Interviewer: The target is a response regulator from Verrucomicrobiota, possibly a single domain of it: MNKRKILVIDDEEGFTRLVKLNLEKTGRFEVKAENDALRCLQTARDFQPDLILLDIVMPGKDGGEVLAELQQDLALKDVPVIFLTATVTLKGVEAQGGFIRDMPFLAKPVDPKTLVRRIEEELEHSGR

The starting binder is a nanobody, numbered sequentially along its chain: QVQLVESGGGLVQPGGSLRLSCVASGFLDISYSINWFRQAPGKEREFVAGVSYLTDKTYYADSVKGRFTVSRDDAKNTVYLQMNSLKPEDTGVYYCKRSNFLTFEYLWGQGTQVTVSS

Predicted structure:
Amino acid sequence: MNKRKILVIDDEEGFTRLVKLNLEKTGRFEVKAENDALRCLQTARDFQPDLILLDIVMPGKDGGEVLAELQQDLALKDVPVIFLTATVTLKGVEAQGGFIRDMPFLAKPVDPKTLVRRIEEELEHSGR
Amino acid sequence: QVQLVESGGGLVQPGGSLRLSCVASGFLDISYSINWFRQAPGKEREFVAGVSYLTDKTYYADSVKGRFTVSRDDAKNTVYLQMNSLKPEDTGVYYCKRSNFLTFEYLWGQGTQVTVSS
Repeated sequence: MNKRKILVIDDEEGFTRLVKLNLEKTGRFEVKAENDALRCLQTARDFQPDLILLDIVMPGKDGGEVLAELQQDLALKDVPVIFLTATVTLKGVEAQGGFIRDMPFLAKPVDPKTLVRRIEEELEHSGR
Repeated sequence: QVQLVESGGGLVQPGGSLRLSCVASGFLDISYSINWFRQAPGKEREFVAGVSYLTDKTYYADSVKGRFTVSRDDAKNTVYLQMNSLKPEDTGVYYCKRSNFLTFEYLWGQGTQVTVSS
């Protein structure tokens, strides 16, 4: 059985390395980390992920801008995306009534079991 | 309607300093970030430095770390880029970019020229 391909986009290198370690340890995922939001579209095209974990606040280009670029790409527009964000970010987003509250997301720090479960739920919902 | 206006560019000798300003005509709330980019002739724009209003974190390209500093003056809706120890490689047009993570919208300023030469 082929492992599911997960792309994690977050400028915090320590976080992406931990996510990669925890997900790959399950034996069910192949994980690619991208720490530079400005490279994320090309990395996604090259890697062809089954799901993307996407941070909101990153240098140069935020997660909302990255999501918009992914949604415009014919090969990537249907790849499920889960936002990863700090708890204070979630409260700020909800208070302002923004579009991001219509997307699945998880607060950081996230425990590995919760992360795996949410990834598998979103992959199942997308038929992947 | 928000507009971004950069200023503070100019001609400076290697080793010199400049302070760029990016002034927004509207309020900058927590949903925004301001990022500086630069573009040398014949090259693509490249990220230089930025700040998130949500987290107050600042970010720097490796080529400018230790030499450039981003700061905010919220009363003036202004983000500054303090550029020290300037090198000829820093020459280019410097743009500020405002991004909103709630709306996916972004705006570019017009740019300000920085020239570092002897």

How does it sit?

Designer: Nothing here is measured in a lab; structures and outcomes alike are computed predictions. The binder's N35, F37, F47 and Y59 gather around the target's P59–G60 loop. In CDR3, K97 hydrogen-bonds to the target's G60 backbone and forms a salt bridge with its E65, while F101, L102, F104 and Y106 cover a patch including the target's I56, G64, E65 and V93. Each variant is compared with the reference, the best design so far.

Interviewer: What's the predicted effect of Y106R on binding?

Designer: Negative. This CDR3 tyrosine lies against the target's E65. Arginine might seem a natural partner for glutamate, but the model cannot place the variant reliably. The flat ring may matter more than an added charge.

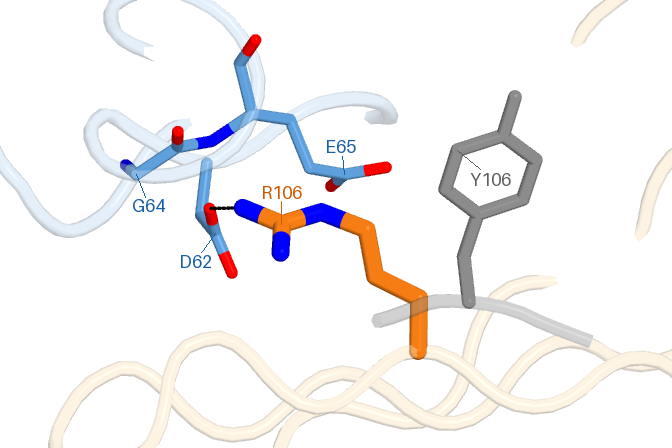
Y106R near the target's D62, G64 and E65, with the old side chain in gray, the new one in orange and target residues in blue. Only one of the repeated predictions is pictured each time, with dashes for its possible hydrogen bonds; some don't hold up in repeat predictions, and the text doesn't count them.

Interviewer: Summarise the expected consequence of Y106E.

Designer: Reduced predicted binding, again with no dependable arrangement. Glutamate could repel the target's E65, but since both charges fare worse, losing the ring is the simpler inference.

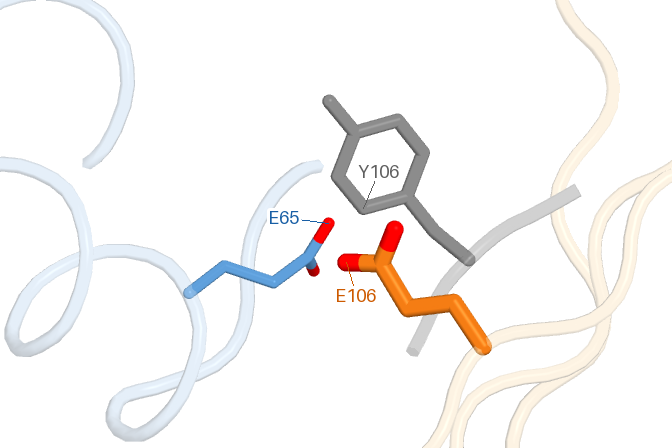
Y106E beside the target's E65.

Interviewer: Would N35R help or hurt the interaction?

Designer: Hurt, in the prediction. This CDR1 asparagine rests on the target's G60 and hydrogen-bonds to its backbone. With arginine, the fit becomes uncertain. A long, charged side chain may be hard to accommodate against that loop.

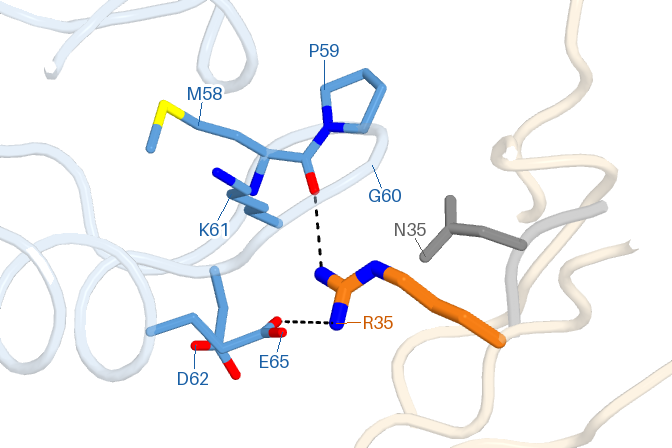
N35R with the target's M58–D62 stretch and E65.

Interviewer: I'm deciding whether to order K97H. Is it expected to bind better or worse than the reference?

Designer: Worse; predicted binding drops. The CDR3 lysine reaches both the target's G60 backbone and E65, while the variant has no trustworthy placement. Histidine is shorter and mostly uncharged, so it probably cannot do both jobs.

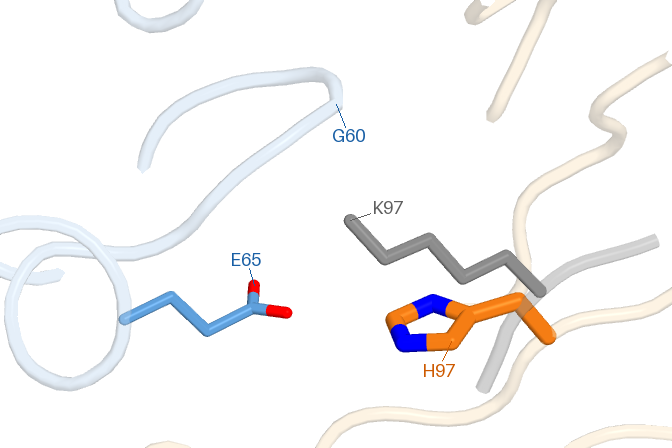
K97H with the target's G60 and E65.

Interviewer: What happens to binding with F104W?

Designer: It's predicted to stay put. In CDR3, phenylalanine touches the target's G64 and L67. Tryptophan keeps both and extends to its F83 and R101. There seems to be room for a larger ring but no reward, so the starting design remains the reference.

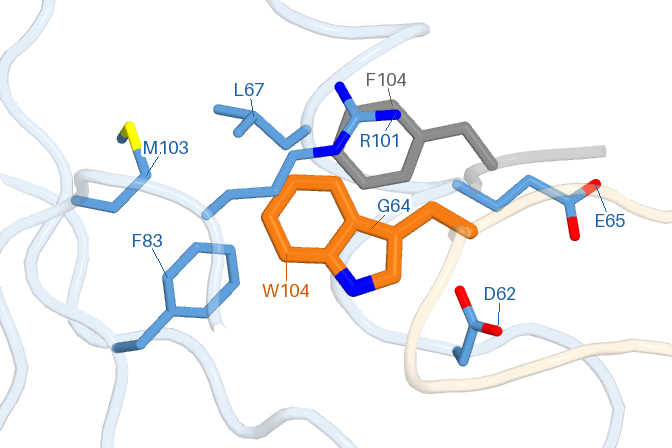
F104W among the target's G64, L67, F83 and R101.

Interviewer: And the modelled effect of S99G?

Designer: Positive, and it becomes the reference. The CDR3 serine only grazes the target's D62 and E65, and glycine just brushes D62. A salt bridge between the binder's K57 and the target's E12 also disappears, so the contacts don't explain the gain. Glycine may let the loop settle more comfortably.

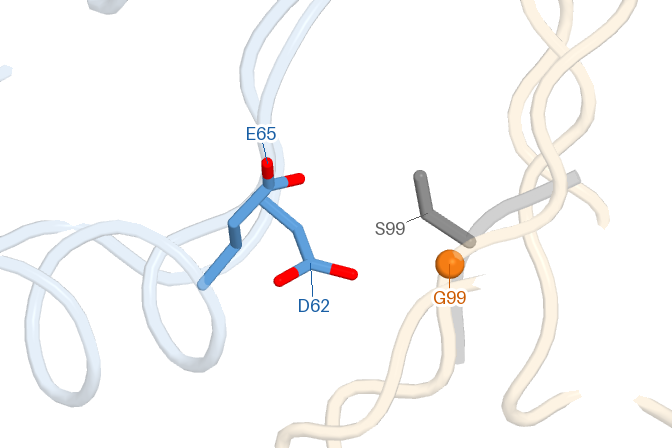
S99G near the target's D62 and E65.

Interviewer: Sum up the prediction for D29Y, L54F, F104L and Y106F together.

Designer: Sharply reduced binding is expected. In the reference, CDR1's D29 skims the target's Q96, CDR2's L54 meets its T89, and CDR3's F104 and Y106 cover its G64, L67, R101 and E65. The variant has no convincing docked position. With side chains reshaped in all three loops, no single swap can be blamed.

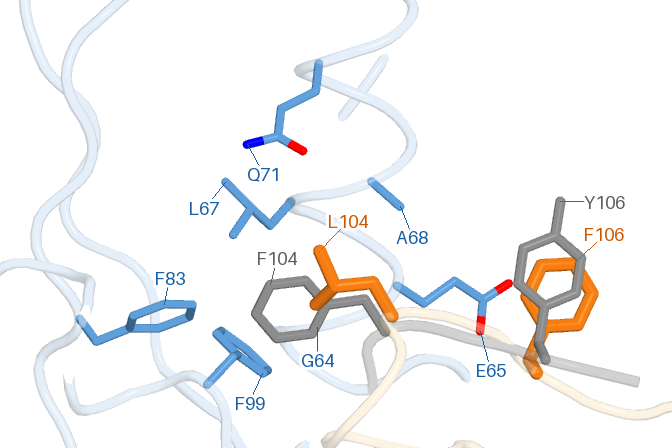
F104L and Y106F near the target's G64, E65, L67 and A68.

Interviewer: Would Y106F alone help or hurt?

Designer: Neither, really, by the prediction. Phenylalanine lies against the target's E65 just as tyrosine does. The hydroxyl looks dispensable here, which supports the idea that the ring is what counts. The reference keeps tyrosine.

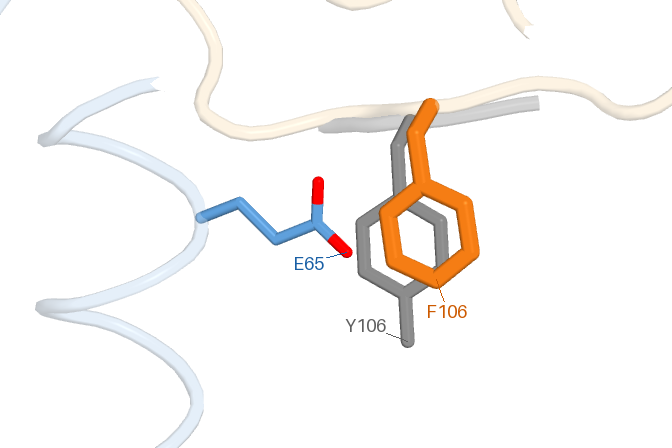
Y106F against the target's E65.

Interviewer: Suppose I order S52K, L54F, F101Y and L102F in one variant. Better or worse?

Designer: Far worse; predicted binding drops steeply. In the reference's CDR2, S52 is at the fringe of the target's V57 and L54 touches its T89. In CDR3, F101 contacts the target's I56, D62 and V93, and L102 shares V93. The variant cannot be positioned with confidence. Every swap adds bulk, so crowding is plausible, though none is isolated.

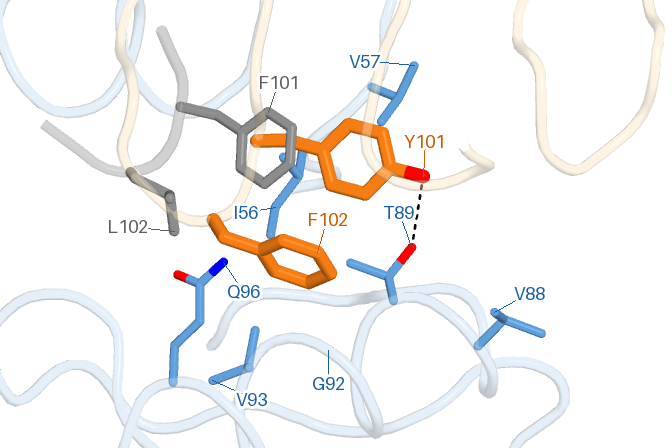
L102F and F101Y near the target's I56, V57, T89 and V93.

Interviewer: What happens to binding with Y59L?

Designer: The prediction is that it goes down. Leucine keeps this CDR2 position's contact with the target's P59, but the framework loosens: the binder's F37 loses the target's L38 and G60, and its F47 loses P59. The binder regains the K57 salt bridge and its F101 reaches the target's V57, without making up the difference. Aromatic rings stack well on proline, and this one may seat the whole framework face.

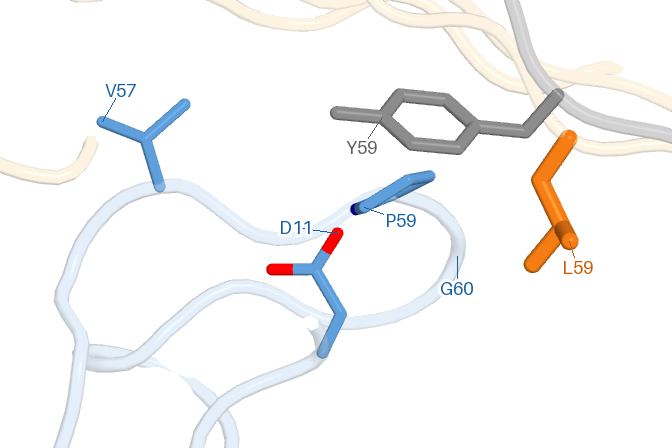
Y59L with the target's D11, V57, P59 and G60.

Interviewer: A verdict on the computed effect of F104M?

Designer: Positive, so it joins S99G in the reference. Phenylalanine touches the target's G64, L67 and R101, while methionine keeps only L67. A slimmer, flexible hydrophobic side chain may fit more easily beside that helix. As tryptophan also suggests, touching more of the target isn't automatically better.

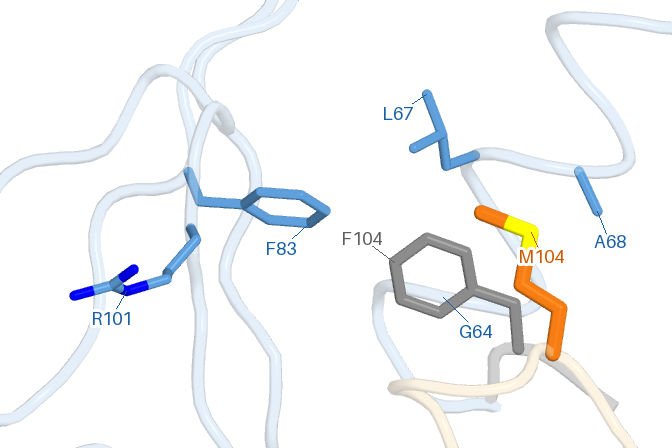
F104M near the target's G64, L67, F83 and R101.

Interviewer: Summarise the modelled consequence of N35F.

Designer: Essentially unaltered predicted binding. The hydrogen bond to the target's G60 backbone goes, and the ring spreads across its P59, G60 and K61. The binder's L102 also picks up the target's I100. Packing appears to compensate for the lost bond, so arginine's trouble probably isn't size alone. The reference keeps asparagine.

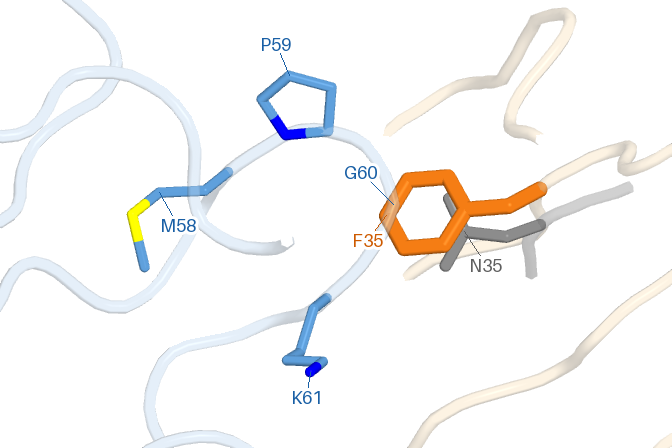
N35F with the target's M58, P59, G60 and K61.

Interviewer: Would Y59R help or hurt?

Designer: Hurt badly, the model predicts. Tyrosine sits on the target's P59, whereas the arginine variant finds no reliable seat, even with the target's acidic D11 nearby. Both replacements here remove the ring, and adding a charge seems to compound the loss.

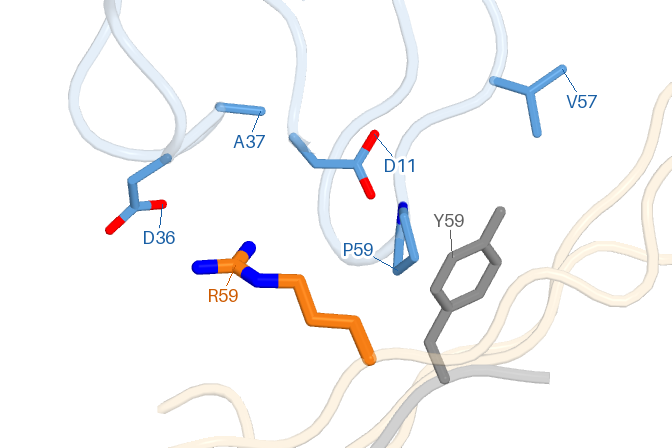
Y59R near the target's D11, D36, V57 and P59.

Interviewer: I'm weighing an order for I30S, Y32S, N35F and L102I together. Better or worse than the reference?

Designer: Better; predicted binding improves, and all four carry forward. CDR1's I30 and Y32 only skirt the target around Q96, and the serines make no lasting contact. F35 trades the hydrogen bond for a ring over the target's P59 and G60. In CDR3, I102 keeps the target's V93 and exchanges G98 for Q96. The binder's Y106 gains the target's G64, while its M104 leaves L67. N35F alone is neutral, so the gain presumably needs some of the other swaps, but I can't say which.

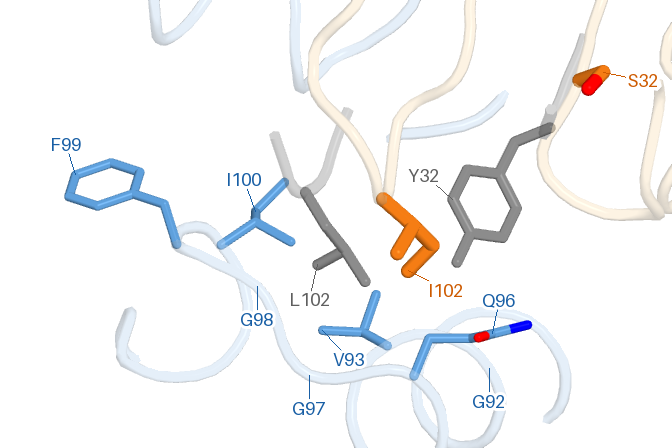
L102I and Y32S near the target's V93, Q96, G98 and I100.

Interviewer: What happens to binding with L54F by itself?

Designer: It's expected to go down. The CDR2 leucine rests on the target's V88 and T89. Phenylalanine keeps V88 but shifts toward V57 and T87, and the binder's T55 also meets V57. Meanwhile, the binder's F101 and I102 both lose the target's V93, and I102 loses Q96. The larger ring may lever CDR3 off that helix. It could contribute to the two poor combinations containing it, too.

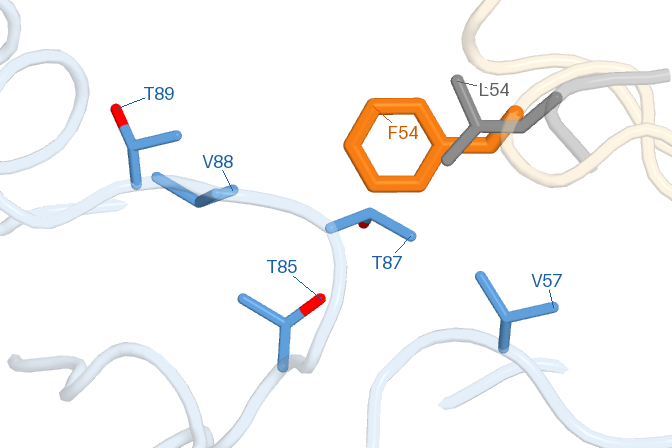
L54F among the target's V57, T87, V88 and T89.

Interviewer: The predicted effect of F101M?

Designer: Negative. This CDR3 ring bridges the target's I56, T89 and V93. Methionine keeps I56 and touches D62, but lets go of the two helical residues. The binder's L54 gains the target's G92 and its Y59 gains V57, while its Y106 loses G64. Unlike position 104, this spot seems to need a broad, rigid side chain.

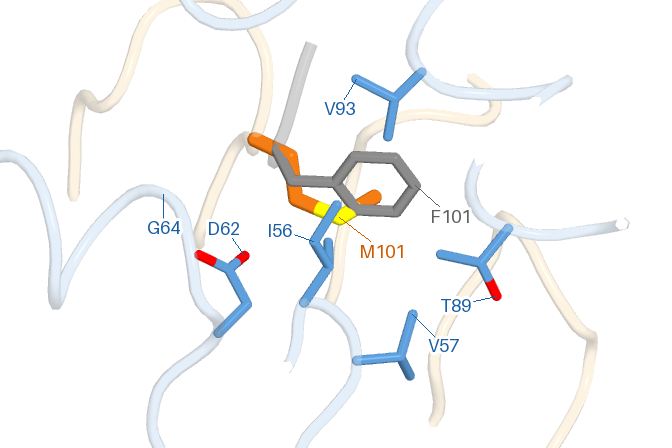
F101M with the target's I56, D62, T89 and V93.

Interviewer: Which design comes out best overall?

Designer: The one carrying I30S, Y32S, N35F, S99G, L102I and F104M. It has a confidently modelled interface and is predicted to bind far better than the start: QVQLVESGGGLVQPGGSLRLSCVASGFLDSSSSIFWFRQAPGKEREFVAGVSYLTDKTYYADSVKGRFTVSRDDAKNTVYLQMNSLKPEDTGVYYCKRGNFITMEYLWGQGTQVTVSS

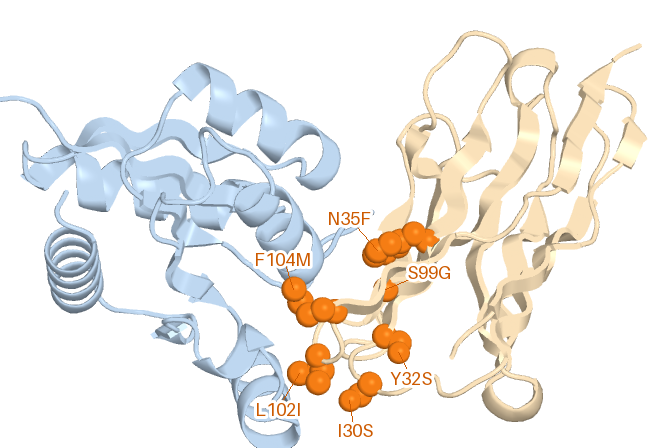
The final complex, with the target pale blue, the binder pale orange and side chains that differ from the start as orange spheres.

Interviewer: So what does this target want from a binder?

Designer: The predictions favor an aromatic face around the target's P59–G60 loop, made of the binder's F37, F47 and Y59, with either phenylalanine or asparagine at 35. They favor K97, tying the target's G60 backbone to its E65, and a ring at binder position 106. In the final model, that tyrosine also hydrogen-bonds to the target's D62 and E65 backbone, though phenylalanine does about as well in an earlier reference.

Along the target's V88–Q96 stretch, the preferred binder residues are leucine at 54, phenylalanine at 101, and leucine or isoleucine at 102. CDR3 does best with glycine at 99 and methionine at 104, which ends up against the target's G64. Positions 30 and 32 can be small.

The predictions argue against arginine at 35 or 59, either charge at 106, histidine at 97, phenylalanine at 54, and giving up the rings at 59 or 101. A nearby acidic residue on this target is not enough reason to trade a well-seated ring for a positive charge.